A lone cysteine sits in a helix of the target, a response regulator from Mucilaginibacter (possibly just one domain of it). A methionine and an arginine lie one turn further along, followed by a loop and a strand. The binder is a nanobody, numbered sequentially along its chain.

Target: MLKLNIFIVEDSPIIAAGLKHLVGRLGHTVVGISESYEDAIVQLELSNIDMVITDIMLSGEKNGIDTGAYIKKHFNIPVIYQSSITDTTIICDAMRTKPIAYLVKPVSRVELSTALLGVEAA

Starting nanobody: QVQLVESGGGLVQAGGSLRLSCAASGANIDFWAMTWFRQAPGKEREFVAAVIVANGVTTYLPSVKGRFTISRDNAKNTVYLQMSSLKPEDTAVYYCGGVDEESDDVDRADFYWGQGTQVTVSS

A model of the two together, with the target as the first chain:
Amino acid sequence: MLKLNIFIVEDSPIIAAGLKHLVGRLGHTVVGISESYEDAIVQLELSNIDMVITDIMLSGEKNGIDTGAYIKKHFNIPVIYQSSITDTTIICDAMRTKPIAYLVKPVSRVELSTALLGVEAA
Amino acid sequence: QVQLVESGGGLVQAGGSLRLSCAASGANIDFWAMTWFRQAPGKEREFVAAVIVANGVTTYLPSVKGRFTISRDNAKNTVYLQMSSLKPEDTAVYYCGGVDEESDDVDRADFYWGQGTQVTVSS
């Protein structure tokens, strides 16, 4: 099983640290963390990234769905959304960006592991 | 024209089981994200479950984890929601939705909806 280089977009330092720890326990590497759409799109050009995990609610004018749409259009990198949001409109908008998963918080180790394996199946 | 049609709803006693079906026509769903939502009277529509058909990755609303299973039968172009250990609070109209993840739309694809099927769980 190949290790993935994973980029995280999350504006909560506590949540980002927890996710980084969990990704590491699953045998993958977090290569960067951004708190905003604006920082994320710059960092993605500078790194060799296999996958992006993004929250929906971010600081700034653009949210995690905007991040996912940009990534699909410009990099064609797999995206996982991780959010506490179960609103129909938001989930529908997220799915239209063609993610490999939308994970509803709290996300278990098994759920994240399964979603990460979905990258290999694609 | 793409169509999603739900079926399998009905009246069931608490603790019972139902299997909902979502049959697709006008498109092959092998590379779609398929989703179930539900709407109880006087409430907003809420997410229930989703599957990314190509990779089999599933996601569930926390309150239904362990009781509901989303699955597919690609030979019939159909997605199922197996519901077990049903509770009165599961009473709702259940809607199937989907999006073609292989479309040439590089930003956002169209999301398709079914018309819904009623599930009623009596106490």

Every structure here is computed, and every gain, loss or tie is an estimate rather than a measurement. Each variant is compared with the baseline, the best design up to that point.

## Leucine in CDR2

V57L lengthens the binder's Val57, which rests on Ala115 in a target helix. Should we expect a downgrade?

Yes, the prediction is worse. The variant has no reliable binding pose, so there are no contacts to explain why.

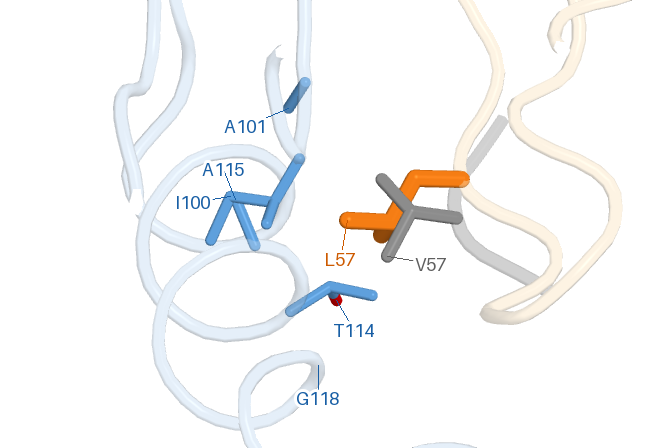
V57L near the target's Thr114 and Ala115, with the old side chain gray, the new one orange and target residues blue. Dashes in these pictures mark polar contacts in a single prediction; the text counts only contacts that most of the models share.

## Arginine and glycine in CDR3

S103R replaces a serine hydrogen-bonded to the backbone of the target's Lys98, and F111G removes a ring lying against its Cys92 and Arg96. How does the modelled bound state respond?

It is destabilised. The binder's Arg103 brings positive charge near the target's Arg96, which Gly111 only grazes. Repulsion and lost packing could both contribute, despite a new salt bridge from the binder's Glu101 to the target's Lys98.

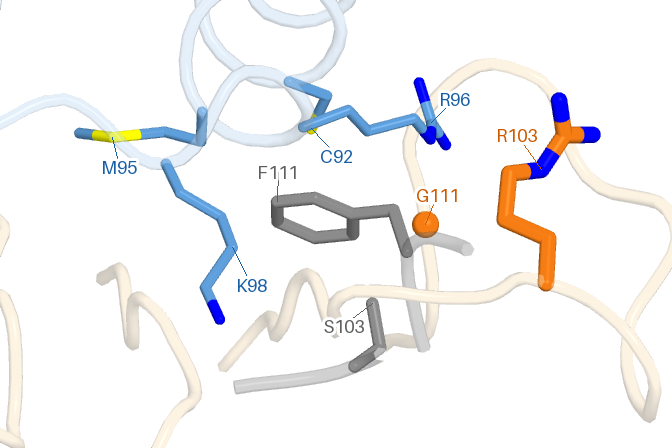
S103R and F111G with the target's Cys92, Met95, Arg96 and Lys98.

## Aspartates 105 and 107

D105Y alters a binder residue with a backbone hydrogen bond to the target's Lys98. D107Q alters one that brushes the target's Ala69, Lys73, Arg96 and Thr97. Is this variant worth synthesizing for tighter binding?

No, it is predicted to bind far worse, and no dependable pose emerges. Removing two negative charges beside a basic patch may be responsible, though the substitutions cannot be judged separately.

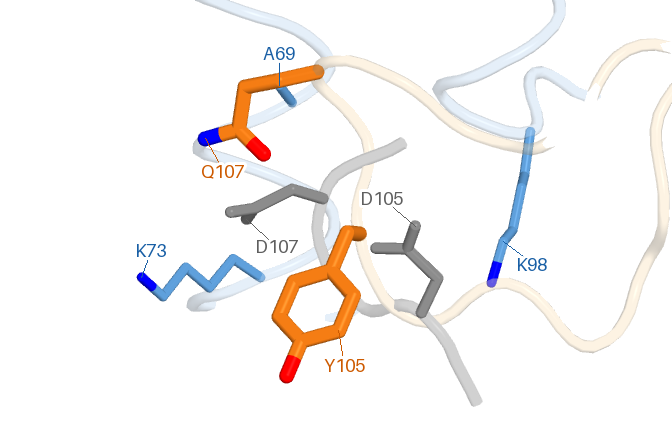
D105Y and D107Q laid onto the earlier design's pose, near the target's Ala69, Lys73 and Lys98.

## Two smaller side chains

I52V shortens a CDR2 residue that leans on the target's Ile100, while D100S replaces a CDR3 aspartate at the fringe of the target's Lys98. Would you agree that this makes a better predicted binder?

Disagree; predicted binding is far worse, with no trustworthy placement. Less hydrophobic contact with the target loop is one possibility, but either substitution could be responsible.

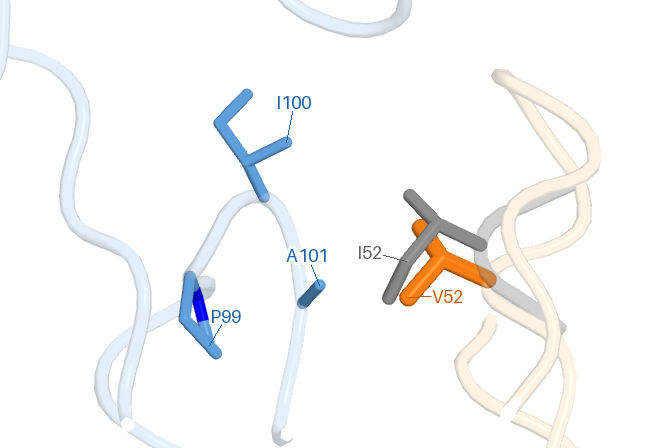
I52V beside the target's Pro99, Ile100 and Ala101.

## Aspartates 104 and 107

D104W puts a large ring where the binder's Asp104 skims the target's Lys98. D107S replaces the aspartate lightly touching the target's Ala69, Lys73, Arg96 and Thr97. What happens to predicted affinity?

It falls sharply, and the pose becomes uncertain. CDR3 again loses two acids, which suggests that their charge, or the loop shape they support, matters even where direct contact is slight.

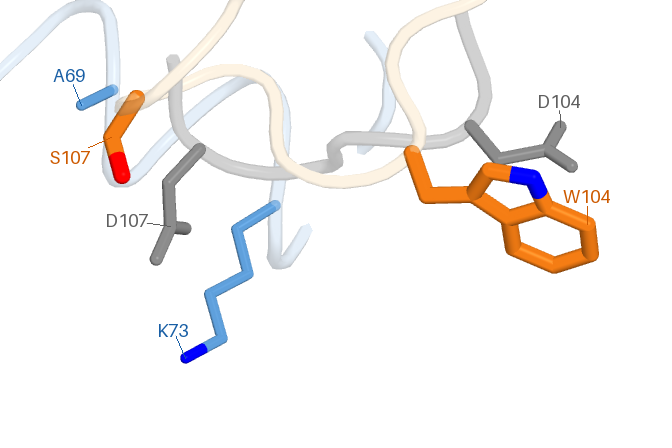
D104W and D107S with the target's Ala69 and Lys73.

## An amide at 100

D100N neutralises the binder's Asp100, which only just reaches the target's Lys98. Do we lose predicted affinity?

No, it is about the same, and the baseline stays. Asn100 has no lasting contact with the target. This particular charge appears dispensable, at least when the side chain keeps its shape.

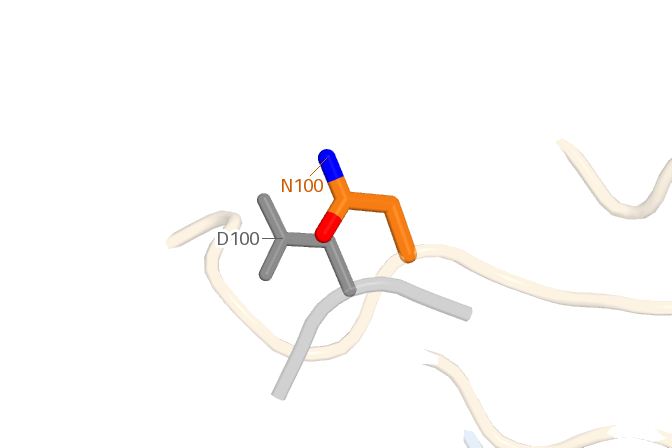
D100N, with no target residue close enough to be drawn.

## A ring at 57

V57F puts an aromatic ring in place of the binder valine touching the target's Ala115. Is the result a predicted downgrade?

No, it is essentially a lateral move and is not kept. Phe57 reaches the target's Ala101, Leu103, Thr114 and Ala115. Elsewhere, the binder's Phe47 leaves the target's Val104 and its Arg108 leaves the target's Arg96, so gains and losses may cancel.

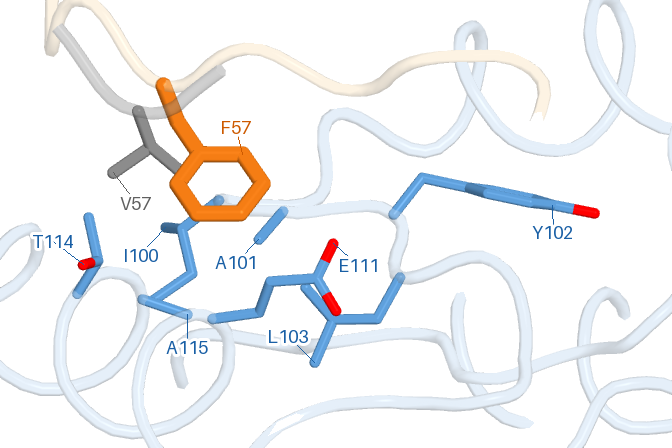
V57F among the target's Ala101, Leu103, Thr114 and Ala115.

## Moving a negative charge

E101L replaces a binder glutamate lying against the target's Lys98. A109D replaces an alanine whose backbone hydrogen-bonds to the target's Arg96. What is the effect on the computed bound state?

It becomes less stable. Leu101 still meets the target's Lys98, but Asp109 hardly contacts Arg96, and the binder's Val99 and Arg108 also stop packing against that arginine. A nearby acid seems a poor exchange for a close backbone fit, although E101L may share the cost.

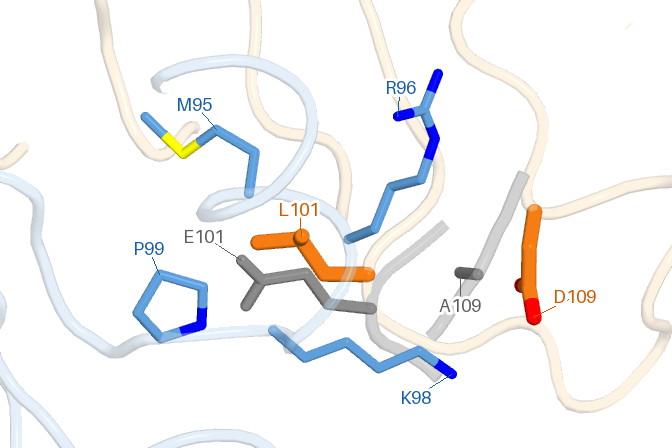
E101L and A109D with the target's Met95, Arg96, Lys98 and Pro99.

## Glutamate at 99

V99E charges a CDR3 position that nestles against the target's Met95 and Arg96. Would it be worth making in search of tighter binding?

No, expected binding is much weaker, and the model finds no convincing pose. Despite the neighbouring arginine, this spot probably needs a nonpolar side chain, since covering methionine with a carboxylate carries a desolvation cost.

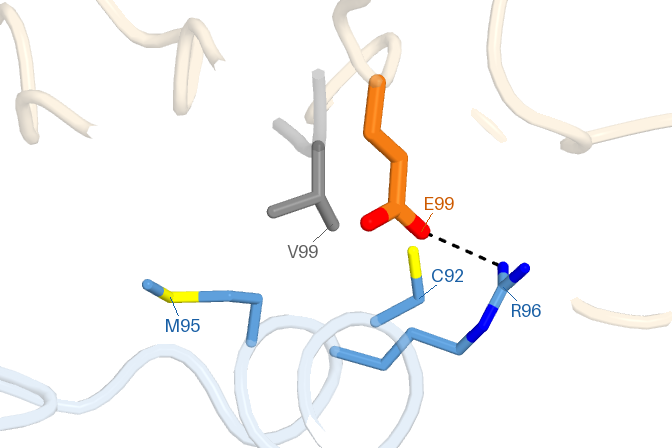
V99E beside the target's Cys92, Met95 and Arg96.

## Arginine at 111

F111R replaces the binder ring that covers the target's Cys92 and Arg96. Suppose someone claims that it improves predicted binding: do you agree?

Disagree; the prediction is far worse, with no secure pose. The substitution likely trades a hydrophobic cover for a positive charge that repels the target's Arg96.

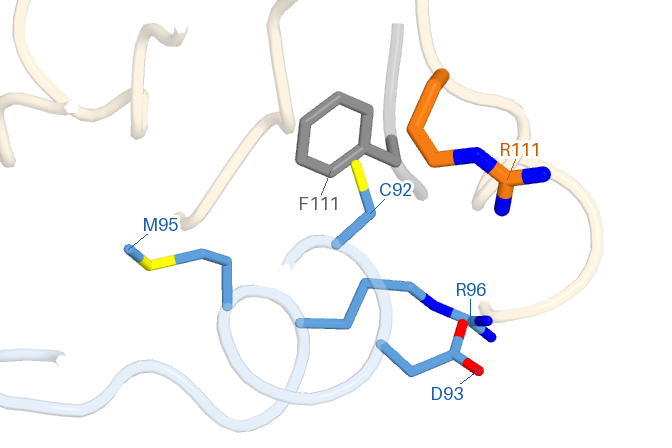
F111R near the target's Cys92, Asp93, Met95 and Arg96.

## Two basic residues

R108K changes a binder arginine that forms a salt bridge with the target's Asp66 and lies against its Arg96 and Thr97. F111R accompanies it, replacing the ring over the target's Cys92 and Arg96. How does predicted affinity change?

It drops steeply, again without a reliable pose. F111R does this alone, so we learn little about Lys108, except that it offers no rescue.

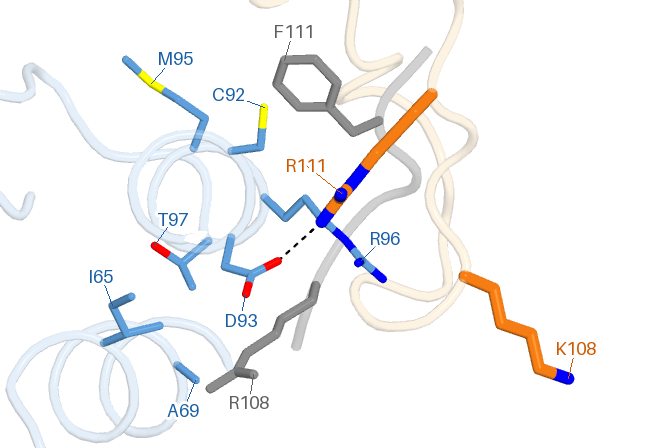
R108K and F111R with the target's Ala69, Cys92, Arg96 and Thr97.

## Tryptophan at 111

F111W enlarges the binder ring on the target's Cys92 and Arg96. Does it cost predicted affinity?

No, predicted affinity rises, and this variant becomes the baseline. Trp111 keeps both contacts, extends to the target's Met95 and hydrogen-bonds to the backbone of Cys92. The indole offers a broader face and an NH donor that phenylalanine lacks, which plausibly outweighs the binder's Arg108 slipping off the target's Arg96.

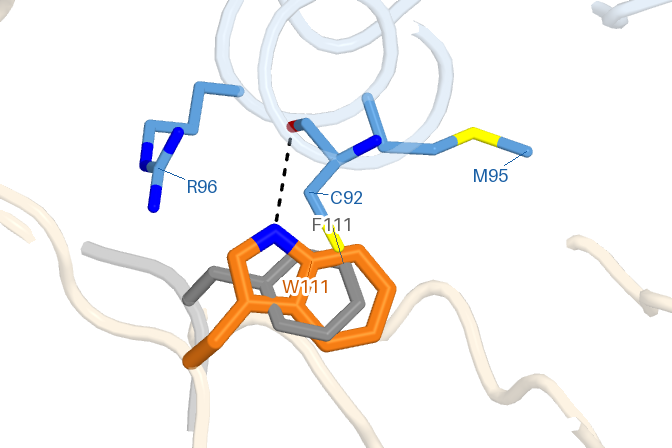
F111W against the target's Cys92, Met95 and Arg96.

## Positions 52 and 59

I52R replaces a CDR2 isoleucine that now touches the target's Met95. T59G removes a threonine that hydrogen-bonds to the backbone of the target's Tyr102 and contacts Tyr102, Leu103 and Val104. Does the model rate this a downgrade?

Yes, it does. Arg52 lies against the target's Ile100, Gly59 scarcely reaches Tyr102, and the binder's Asn55 loses its hydrogen bond to the Ile100 backbone. Together the substitutions appear to loosen CDR2's hold on the target's loop and strand.

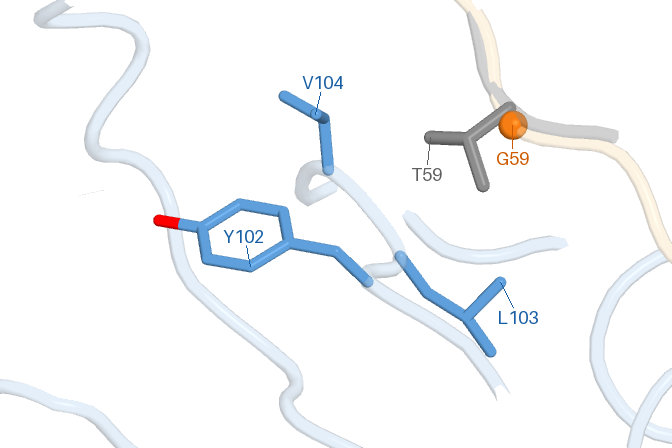
T59G beside the target's Tyr102, Leu103 and Val104.

## Tyrosine and lysine in CDR3

D110Y changes a binder residue with no persistent target contact. W111K replaces the indole on the target's Cys92, Met95 and Arg96. How does the modelled complex fare?

It is strongly destabilised, and no clear pose remains. The result echoes F111R and fits a poor tolerance for positive charge at 111, although Tyr110 may also contribute.

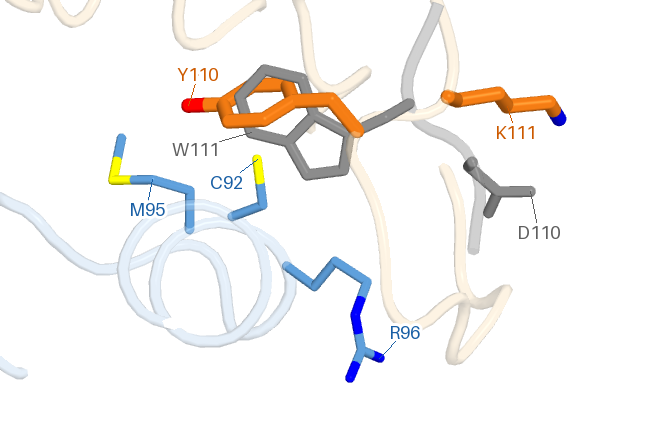
D110Y and W111K with the target's Cys92, Met95 and Arg96.

## Leucine at 57 revisited

V57L returns on the Trp111 baseline, where the binder's Val57 still rests on the target's Ala115. Is it worth synthesizing this time?

No, it is again predicted to bind worse. Leu57 does contact the target's Ile100, Thr114 and Ala115, while the binder's Asn55 loses touch with the target's Gly118. Size alone is an unlikely explanation, since phenylalanine was tolerated; leucine's branched shape may fit poorly.

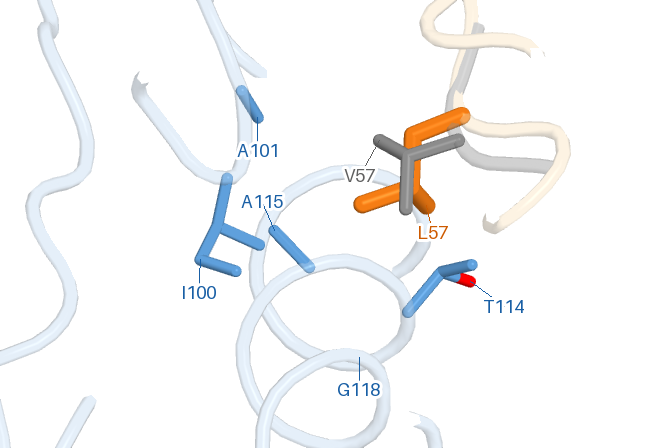
V57L with the target's Ile100, Thr114, Ala115 and Gly118.

## Positions 101 and 110

E101D shortens a binder glutamate that lies against the target's Lys98 and has a backbone hydrogen bond with it. D110S replaces the aspartate with no steady target partner. Do you agree that the pair improves predicted binding?

Agree, it does, and both substitutions join the baseline. Asp101 keeps the hydrogen bond, and Ser110 remains free of steady contacts. The binder's Val57 gains the target's Ala101 and its Val106 gains the target's Thr97, while other contacts lapse. CDR3 may settle differently, but the contacts offer no clear explanation, and neither substitution can take the credit alone.

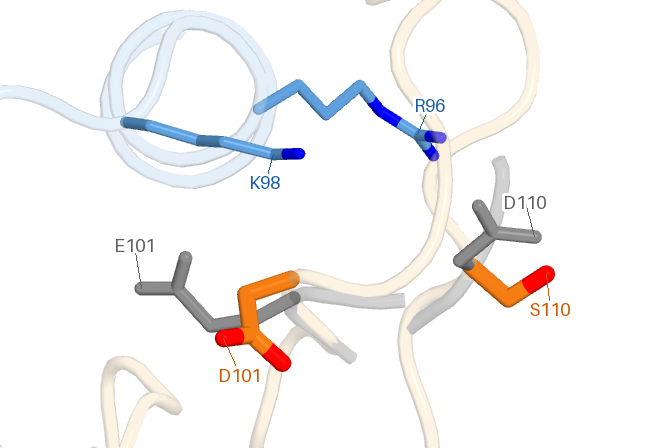
E101D and D110S near the target's Arg96 and Lys98.

## Two tyrosines

N55Y replaces a CDR2 asparagine that hydrogen-bonds to the backbone of the target's Ile100 and touches its Gly118. D104Y replaces a CDR3 aspartate grazing the target's Lys98. Which way does predicted affinity move?

It falls a long way. Tyr55 lies against the target's Ile100 without the hydrogen bond, and Tyr104 makes only glancing contact with Lys98. The rings seem to give up a polar anchor and a charge for little packing in return.

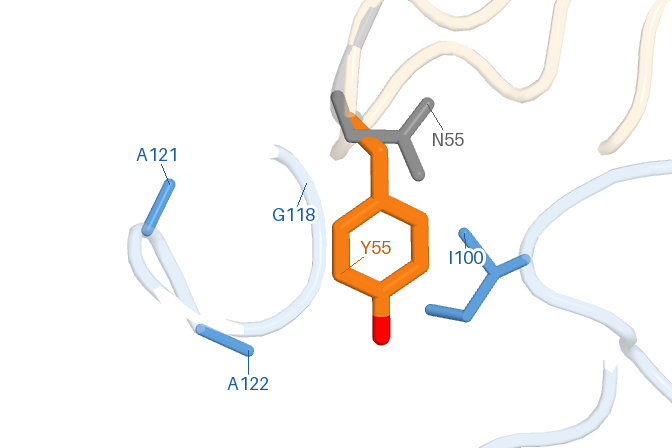
N55Y near the target's Ile100, Gly118, Ala121 and Ala122.

## Methionine at 57

V57M lengthens the binder valine that now touches the target's Ala101 and Ala115. Do we lose predicted affinity?

No, we gain it, and the substitution is kept. Met57 retains both alanines and adds the target's Thr114, while the binder's Ile52 shifts from the target's Met95 to Pro99 and Ile100. An unbranched, flexible chain may fit between strand and helix more easily than leucine or phenylalanine, though those were tried on earlier baselines.

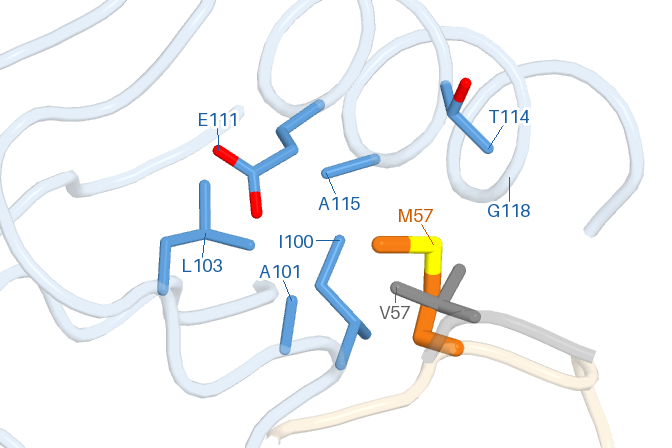
V57M among the target's Ala101, Leu103, Thr114 and Ala115.

## What the target wants

The best design carries V57M, E101D, D110S and F111W. It is predicted to bind far better than the start, with a confidently modelled interface.

Final nanobody: QVQLVESGGGLVQAGGSLRLSCAASGANIDFWAMTWFRQAPGKEREFVAAVIVANGMTTYLPSVKGRFTISRDNAKNTVYLQMSSLKPEDTAVYYCGGVDDESDDVDRASWYWGQGTQVTVSS

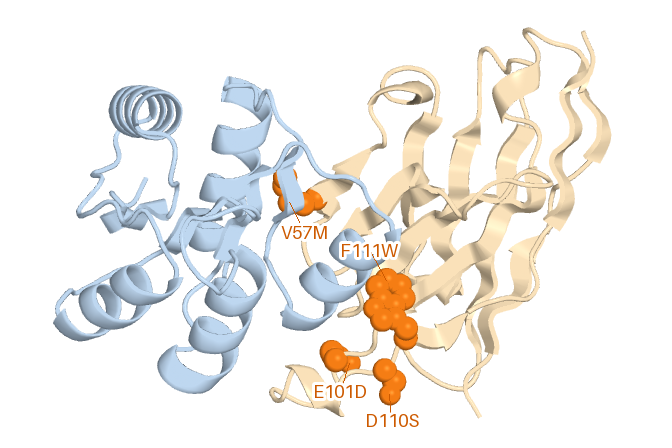
The final complex, with the target pale blue, the binder pale orange and side chains that differ from the start as orange spheres.

The predictions favor a nonpolar cover for the target helix bearing Cys92, Met95 and Arg96. The binder supplies it with Val99 and Trp111, whose indole also bonds to the target backbone. Framework residues Phe37, Phe47 and Trp113 extend that cover over the target's Thr88, Ile91 and Cys92.

In CDR2, the predictions favor Ile52 against the target's loop and a flexible methionine at 57 against its Ala101, Thr114 and Ala115. The binder's small polar Asn55 and Thr59 bond to the backbone of the target's Ile100 and Tyr102.

Around these contacts, the favored design keeps an acidic CDR3 near the target's lysines, with Asp104 paired to the target's Lys72, and keeps Ala109 close against the target's Arg96. The binder's Lys65 pairs with the target's Glu111.

The predictions argue against glutamate at binder position 99, positive charge at 111 and leucine at 57. On the less direct evidence of paired substitutions, they also discourage stripping several acids from CDR3 or giving up hydrogen bonds to the target's backbone.